# Reading the interface of a minibinder for a bacterial nucleotidyltransferase domain

The target is a bacterial polymerase beta nucleotidyltransferase domain-containing protein, possibly one domain of the full chain.

Target sequence: MPFGLSETTVRTIHTIFQQHPAIDQVIIYGSRAKGNYKQGSDIDLTLIGDALTHDDLLQIMHEINESSIPYLVDLSIFHDISDPAVREHIQRRGCVFYQKIT

Its site has three parts. A helix offers hydrophobic Leu57, Leu58 and Met61 among polar His54, His62, Asn65 and Glu66. A loop follows, including Ile69, Pro70, Tyr71 and Leu72, and nearby Asp42, Asp44 and Asp74 form an acidic patch.

The binder has 92 residues and meets this site mainly through its first two helices.

Starting sequence: SSSRMVERLIRKLKRRMENNPGKKEKLARWVRLTLELLSIEQVKLFLKNFKKIPAKGIPELHEYLKKVIEEALKEKIKEYGRNGKGSSKKNQ

The two are predicted to dock like this:
Amino acid sequence: MPFGLSETTVRTIHTIFQQHPAIDQVIIYGSRAKGNYKQGSDIDLTLIGDALTHDDLLQIMHEINESSIPYLVDLSIFHDISDPAVREHIQRRGCVFYQKIT
Amino acid sequence: SSSRMVERLIRKLKRRMENNPGKKEKLARWVRLTLELLSIEQVKLFLKNFKKIPAKGIPELHEYLKKVIEEALKEKIKEYGRNGKGSSKKNQ
């Protein structure tokens, strides 16, 4: 079970990301990447892609909200994160959750 | 179906507040993003239903998120006034 998530949950999220070609990669971080998550822990994801826009973020979040996923998904675009501590945590503890197929 | 979508979103928020009471900034970010795609009427309904969520045990989080929702509604109303009404008006 990668990151404590069922294969169905991971595939549901991956299918959403596959519809958005501006995404190059998605990094999971936080407790699920560190391995100290609880049963209902949120899913912390950041999107990597030079062409990503705020409209992309809104549409992806809408699709996640319309899905059956029961977790809080905290979604951001990496290049929009200004807090250096958050960027460092993602770089140090983050894991690749999704990679665009080219 | 618009009302059903708001009801689903409120149920998601309630569950997430119960499971993540110390994560007010993550919850607020989720609320702001979610509400950006909703119409003014849907946000009004969201706020009405949010007020029905009990504040007991989490009164500070509840009050904080209520203010986030109110600000989102206020901003949408301002955007609608800029976009839906040409403005002109200067004479008389």
């Amino acid at each position: 079970m990668p990151f404590g998530l069922s294969e169905t949950t991971v595939r549901t999220i991956h299918t959403i990301f596959q519809q958005h070609p501006a995404i190059d990669q998605v990094i999971i971080y936080g407790s699920r990447a560190k391995g100290n998550y609880k049963q209902g822990s949120d899913i912390d994801l950041t999107l990597i892609g030079d062409a990503l826009t705020h409209d992309d973020l809104l549409q992806i979040m809408h699709e996640i909200n319309e899905s059956s996923i029961p977790y809080l998904v905290d979604l951001s675009i990496f290049h929009d994160i200004s807090d250096p501590a958050v960027r460092e945590h993602i770089q140090r503890r983050g894991c690749v959750f999704y990679q665009k197929i080219t | 179906s618009s009302s059903r979508m708001v009801e689903r979103l409120i149920r998601k928020l309630k569950r997430r507040m119960e499971n993540n009471p110390g994560k007010k900034e993550k919850l607020a970010r989720w609320v702001r993003l979610t509400l950006e795609l909703l119409s003014i009427e849907q946000v009004k309904l969201f706020l009405k239903n949010f007020k029905k969520i009990p504040a007991k045990g989490i009164p500070e989080l509840h009050e904080y998120l209520k203010k986030v929702i109110e600000e989102a509604l206020k901003e949408k109303i301002k955007e609608y006034g800029r976009n839906g009404k040409g403005s002109s008006k200067k004479n008389q």

All structures and binding effects here come from computation, and none is an experimental result. Each trial mutates the binder and is compared with the baseline, the best design up to that point.

## Trial 1

Q: Is the target predicted to be bound less tightly after Arg8Lys+Glu36Arg?

A: Yes, less tightly. In the baseline, binder Arg8 on helix 1 forms a salt bridge with target Glu66, while Glu36 on helix 2 hydrogen-bonds to target His54 and rests against Leu58. One mutation shortens a positive side chain and the other reverses a charge. The variant cannot be placed reliably, so neither can be singled out, and both are dropped.

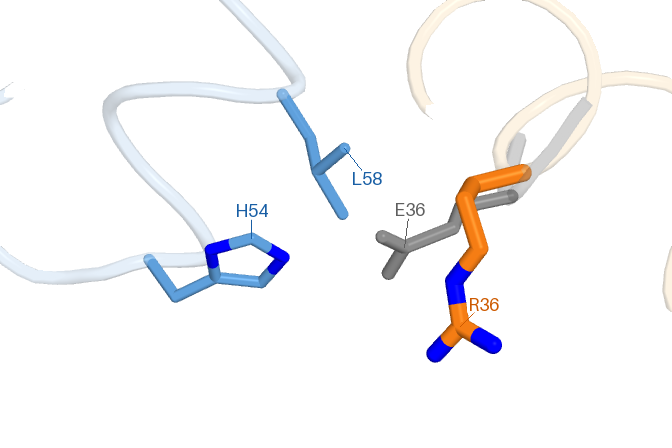
Glu36Arg beside target His54 and Leu58, with the old side chain gray, the new one orange and target residues blue. Each close-up shows one of several predicted models, with close polar atoms joined by dashes; only those that persist from model to model count as bonds in the text.

## Trial 2

Q: What is Arg16Lys predicted to do to the interaction with the target?

A: It loosens it greatly. Binder Arg16, on helix 1, hydrogen-bonds to the backbone of target Tyr71 and lies against Leu72. The variant has no dependable bound structure, but lysine keeps the charge, suggesting that arginine's reach or its flat, hydrogen-bonding tip matters. Arg16 stays.

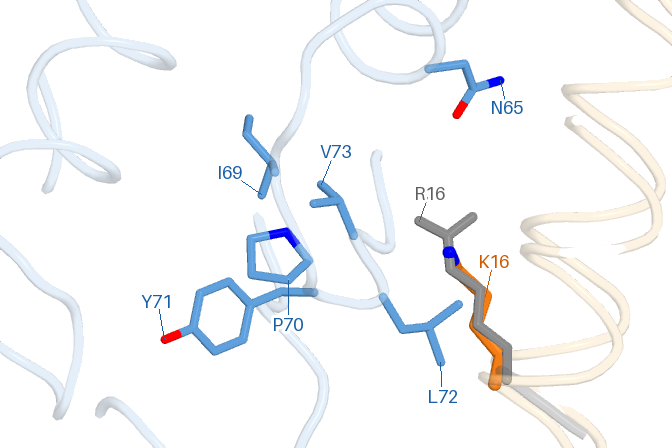
Arg16Lys near target Asn65 and the stretch from Ile69 to Val73.

## Trial 3

Q: Good or bad for predicted binding: Leu33Trp?

A: Very bad. Binder Leu33, on helix 2, nestles against target Leu57, Leu58 and Met61. Tryptophan is also hydrophobic, but its double ring may be too large for this space between helices. Its placement is uncertain, and leucine is kept.

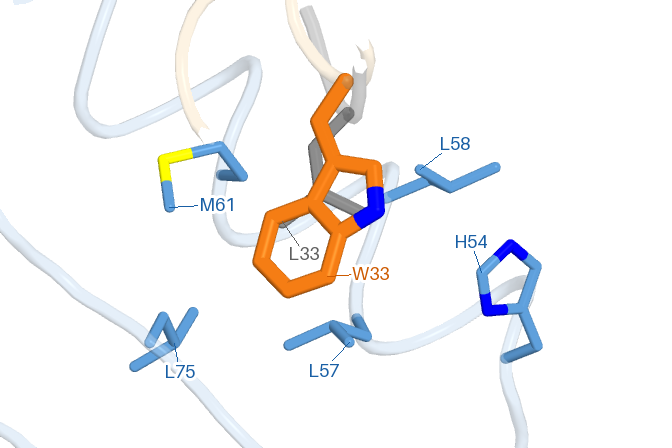
Leu33Trp with target Leu57, Leu58 and Met61.

## Trial 4

Q: Relative to the baseline, is the Leu9Asp+Arg16Lys variant predicted to be a tighter or a looser binder?

A: Much looser. Binder Leu9, on helix 1, lies against target Asn65, and aspartate brings a charge to that spot. No trustworthy complex emerges. Because Arg16Lys is already very costly alone, this trial says little about Leu9Asp itself. Neither is kept.

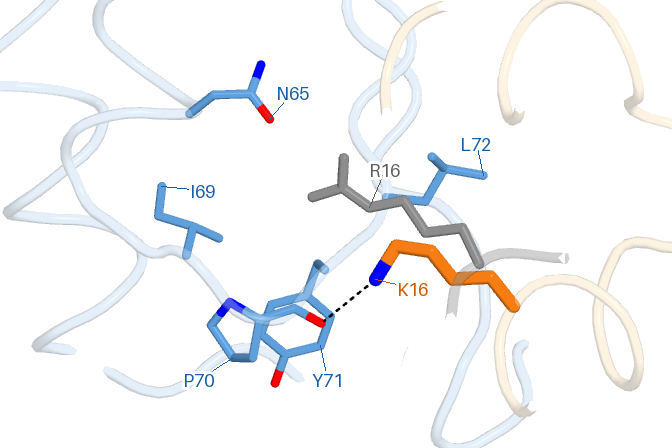
Arg16Lys beside target Asn65, Tyr71 and Leu72.

## Trial 5

Q: Should the target be bound less tightly after Leu33Ile, according to the prediction?

A: Yes, less tightly. Binder Ile33 still touches target Met61 but loses Leu57 and Leu58. Isoleucine has leucine's volume and branches closer to the backbone, so shape appears to count as well as hydrophobicity. The baseline stands.

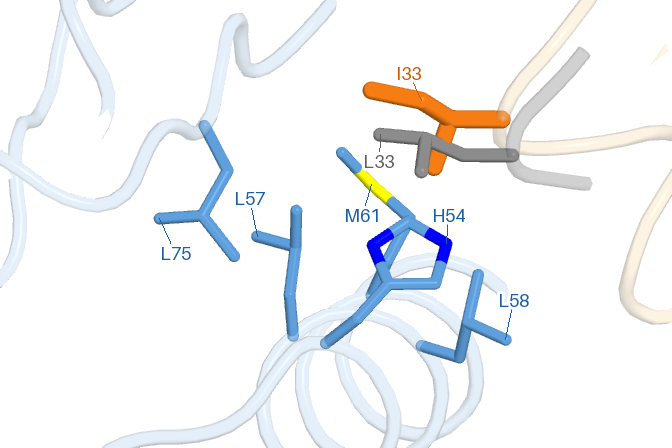
Leu33Ile facing target Leu57, Leu58 and Met61.

## Trial 6

Q: What does Lys12Thr+Leu33Tyr do to the modelled interaction?

A: It loosens it. Binder Lys12, on helix 1, rests against target Asn65, and Leu33 covers the hydrophobic patch. Threonine gives up length and charge, while tyrosine adds a ring and a hydroxyl. Either could be responsible, and the variant's contacts are unresolved. The starting design remains the baseline.

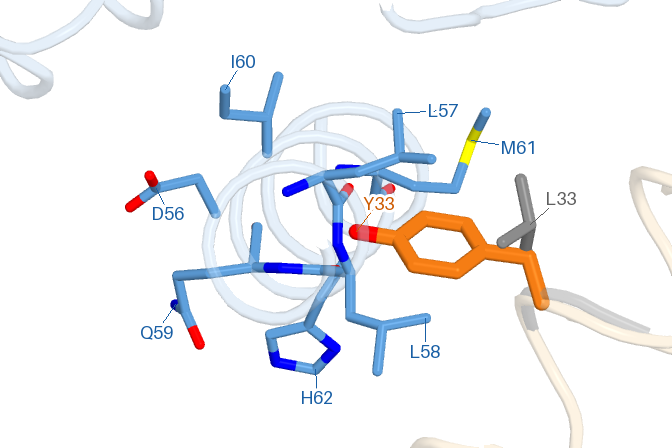
Leu33Tyr, laid onto the earlier design's pose, beside target residues Asp56 to His62.

## Trial 7

Q: Good or bad for computed binding: Lys23Glu?

A: Very good. Binder Lys23, in the loop between helices 1 and 2, forms a salt bridge with target Asp42. Glutamate puts a like charge there, which by itself cannot explain the gain.

Elsewhere, binder Arg16 gives up the target's Tyr71 backbone to lie against Asp42 and form a salt bridge with it, while binder Trp30 loses contact with target Asn65. Removing the lysine plausibly frees Asp42 for a better pairing with arginine. This variant becomes the baseline.

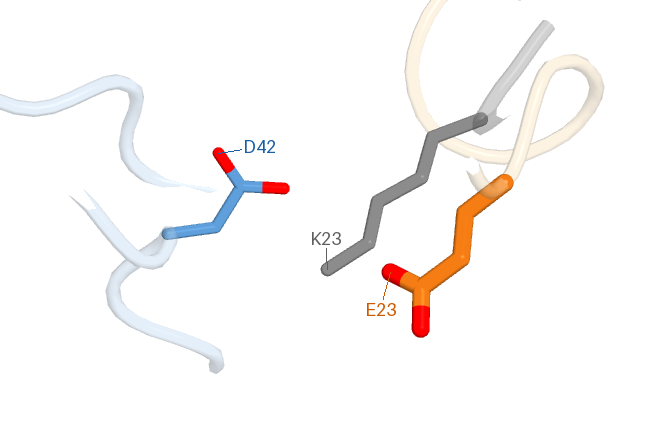
Lys23Glu next to target Asp42.

## Trial 8

Q: Compared with the baseline, is Lys12Arg+Leu33Phe expected to bind more tightly or more loosely?

A: Far more loosely. In this baseline, binder Lys12 hydrogen-bonds to the backbone of target Ile69, and binder Leu33 touches target Leu57. Both mutations keep the general chemistry but add bulk. Crowding is possible, although no reliable structure shows it. Both are discarded.

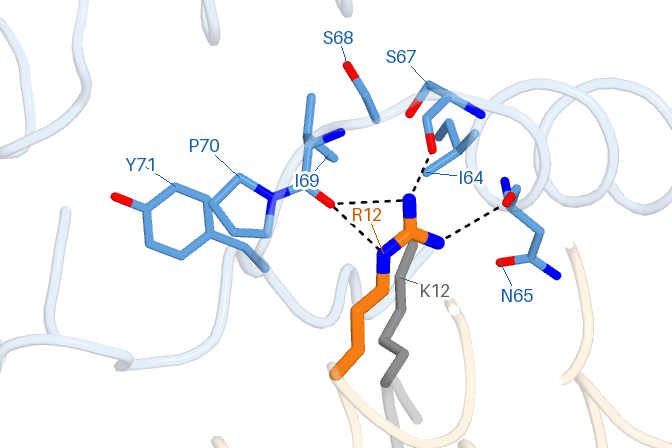
Lys12Arg near target Asn65, Ile69, Pro70 and Tyr71.

## Trial 9

Q: Is the target predicted to be held less tightly after Gly22Pro?

A: Yes, much less tightly. Binder Gly22 sits in the connecting loop without a lasting target contact, and the variant's placement is uncertain, so contacts do not explain the result. Proline may restrict a backbone shape that this baseline needs. The mutation is not adopted here.

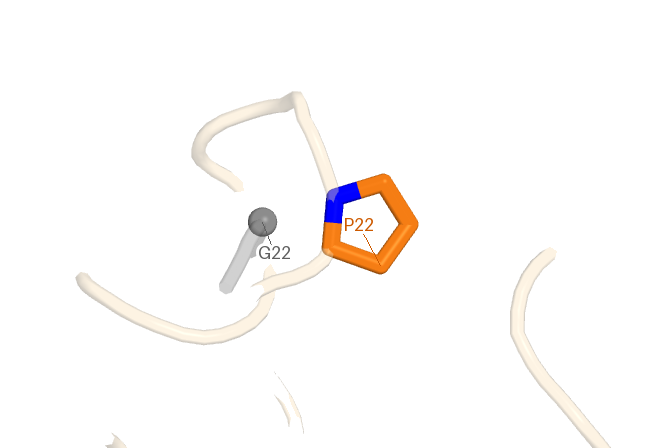
Gly22Pro, with no target residue close enough to be drawn.

## Trial 10

Q: What is the predicted effect of Lys12His on the interaction?

A: It loosens it sharply. Binder Lys12 uses a long, flexible side chain to reach the backbone of target Ile69. Histidine is shorter and usually uncharged, so it probably cannot replace that hydrogen bond, though the variant yields no clear binding position. Lys12 stays.

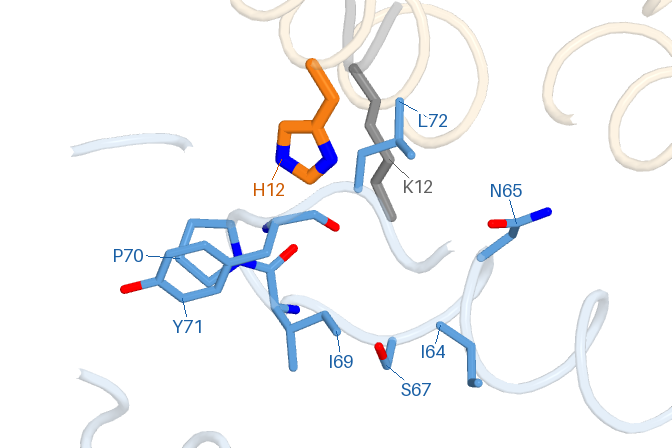
Lys12His beside target Asn65 and residues Ile69 to Leu72.

## Trial 11

Q: Good or bad for modelled binding: Arg8Asn?

A: Very bad. The salt bridge from binder Arg8 to target Glu66 disappears, and the short, neutral asparagine finds no stable partner. Binder Lys26 also loses its salt bridge with target Asp42, and binder Glu23 is no longer near that aspartate. These distant changes suggest that Arg8 helps position the whole binder. It is retained.

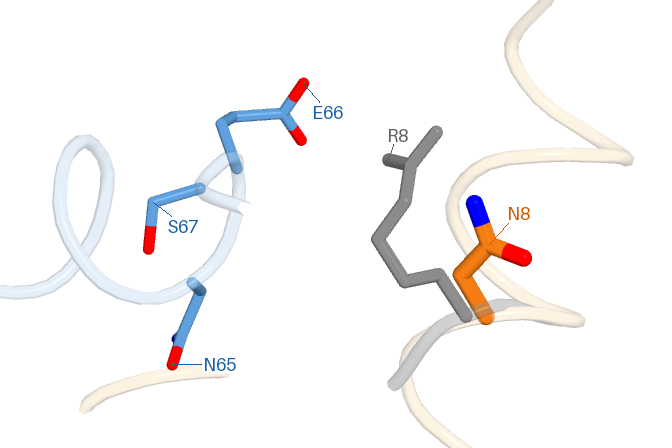
Arg8Asn with target Asn65, Glu66 and Ser67.

## Trial 12

Q: Relative to the baseline, does Lys26Arg+Trp30Tyr give a tighter or a looser predicted binder?

A: A much looser one. On binder helix 2, Lys26 forms salt bridges with target Asp42 and Asp44 and touches Asp74, while Trp30 spans target Met61 and Leu72. Arginine may fit the acidic patch poorly, or tyrosine may cover too little surface. With two mutations and no dependable structure, the cause stays open. Neither is kept.

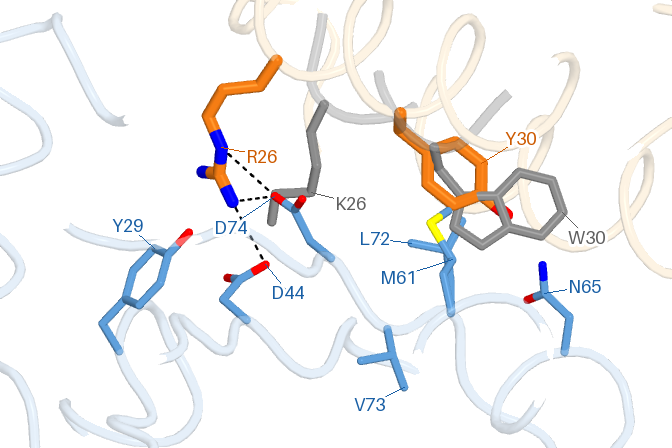
Lys26Arg+Trp30Tyr with target Asp44, Met61, Leu72 and Asp74.

## Trial 13

Q: Is the target expected to be bound less tightly after Glu36His?

A: Yes, far less tightly. Binder His36 keeps the contact with target Leu58 but loses glutamate's hydrogen bond to His54. A bulky polar ring left without a partner may be a liability here. The baseline is unchanged.

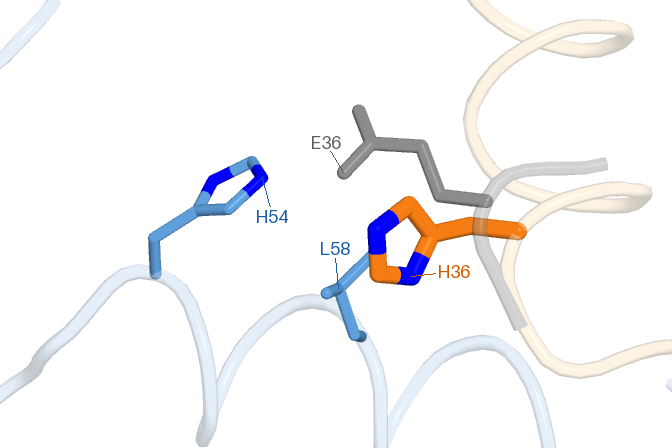
Glu36His beside target His54 and Leu58.

## Trial 14

Q: What does Glu36Ala do to the computed interaction?

A: It tightens it. Binder Ala36 also touches target Leu58 without bonding to His54, so that bond appears dispensable. Meanwhile, binder Arg8 gains a hydrogen bond to the backbone of target Glu66, and binder Lys12 meets target Tyr71. A small nonpolar side chain may let the helices settle in a way that larger polar ones do not. Glu36Ala joins Lys23Glu in the baseline.

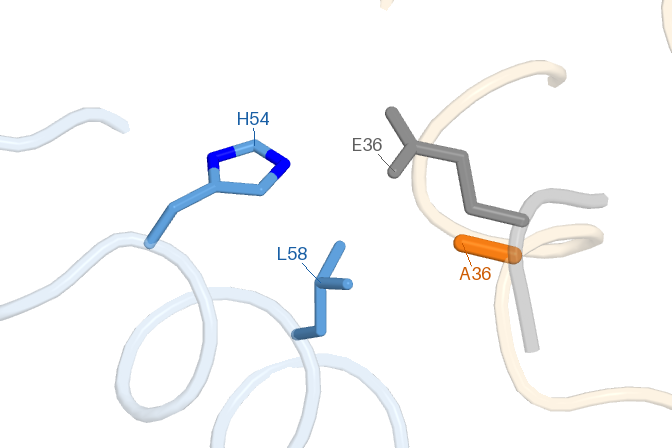
Glu36Ala beside target His54 and Leu58.

## Trial 15

Q: Good or bad for predicted binding: Arg29Thr?

A: Very bad. Binder Arg29, on helix 2, forms a salt bridge with target Asp74. Threonine lacks the necessary charge and reach and is less suited to helices. These are likely causes, although the variant cannot be positioned with confidence. Arg29 remains.

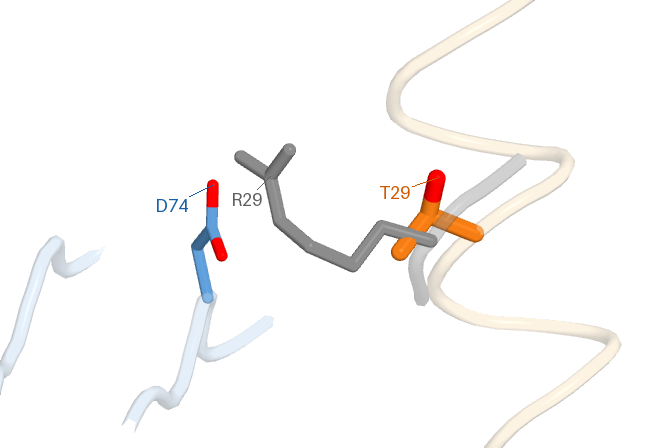
Arg29Thr opposite target Asp74.

## Trial 16

Q: Against the baseline, is the Leu27Ala variant modelled as a tighter or a looser binder?

A: Neither; predicted affinity is about the same. Binder Leu27, on helix 2, only grazes target Leu72, and alanine makes no lasting contact. Other shifts may cancel out: binder Arg16 and Lys26 gain salt bridges with target Asp74, for example, while binder Arg8 loses its backbone hydrogen bond to target Glu66. The baseline keeps Leu27.

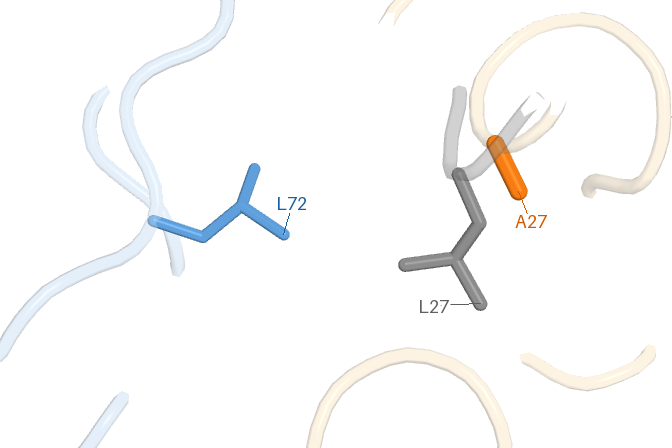
Leu27Ala near target Leu72.

## Trial 17

Q: Is the target predicted to be bound less tightly after Gly22Pro+Thr34Ser?

A: No, more tightly. Binder Ser34, on helix 2, preserves threonine's hydrogen bond to target Asn65, and binder Pro22 brushes target Asp42. Binder Glu23 no longer sits close to that like charge, and binder Lys12 gains contact with target Pro70.

Reduced repulsion may contribute. Yet Gly22Pro alone fares very poorly in trial 9, so its effect may depend on Ser34 or Ala36, or serine may supply the gain. Both mutations are carried forward.

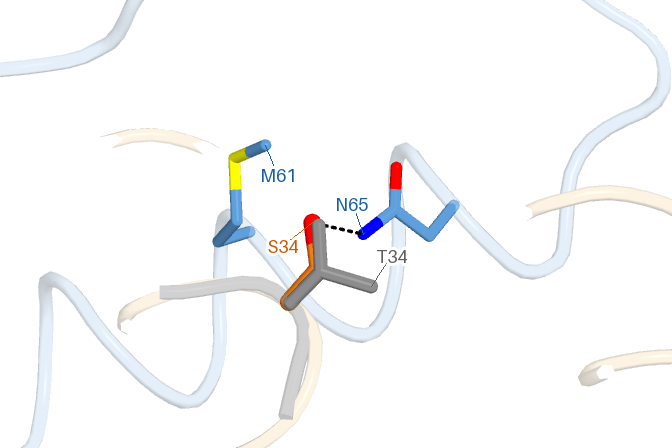
Thr34Ser with target Met61 and Asn65.

## The resulting design

The best design in the series carries Gly22Pro+Lys23Glu+Thr34Ser+Glu36Ala. It is predicted to bind far better than the start, with a confidently modelled interface.

Final sequence: SSSRMVERLIRKLKRRMENNPPEKEKLARWVRLSLALLSIEQVKLFLKNFKKIPAKGIPELHEYLKKVIEEALKEKIKEYGRNGKGSSKKNQ

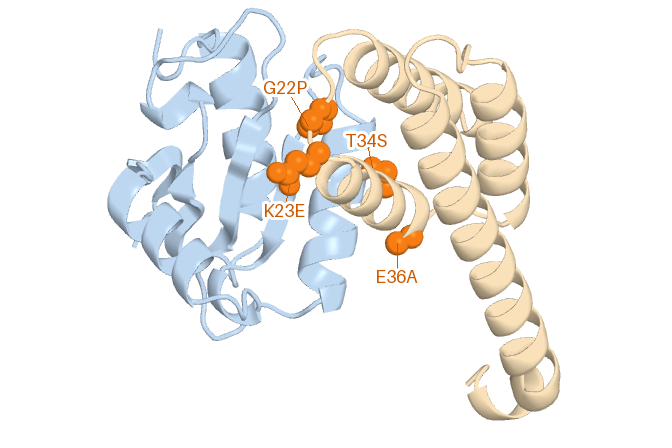
The final complex, with the target pale blue, the binder pale orange and side chains that differ from the start as orange spheres.

## What this target wants from a binder

The predictions favor long, positive side chains facing the target's acidic patch: binder Arg16 at Asp42, Lys26 at Asp42 and Asp44, and Arg29 at Asp74. Binder Arg8, Lys12 and Arg15 add hydrogen bonds to the target backbone at Glu66, Ile69 and Pro70, respectively. Positive charge is not favored everywhere, since glutamate outperforms lysine at binder position 23.

Along the target helix, they favor a well-fitted hydrophobic face, with binder Trp30 and Leu33 around target Met61, and binder Ala36 and Leu37 against target Leu58. Position 34 offers a small hydroxyl side chain to target Asn65, while position 27 tolerates alanine. Pro22 is supported only alongside Ser34 and Ala36.

In the binder, the predictions argue against shortening Arg8, Lys12, Arg16 or Arg29, placing histidine at position 36, and replacing Leu33 with isoleucine or tryptophan. Other aromatic residues at position 33 also look unpromising, though they appear only in paired mutations.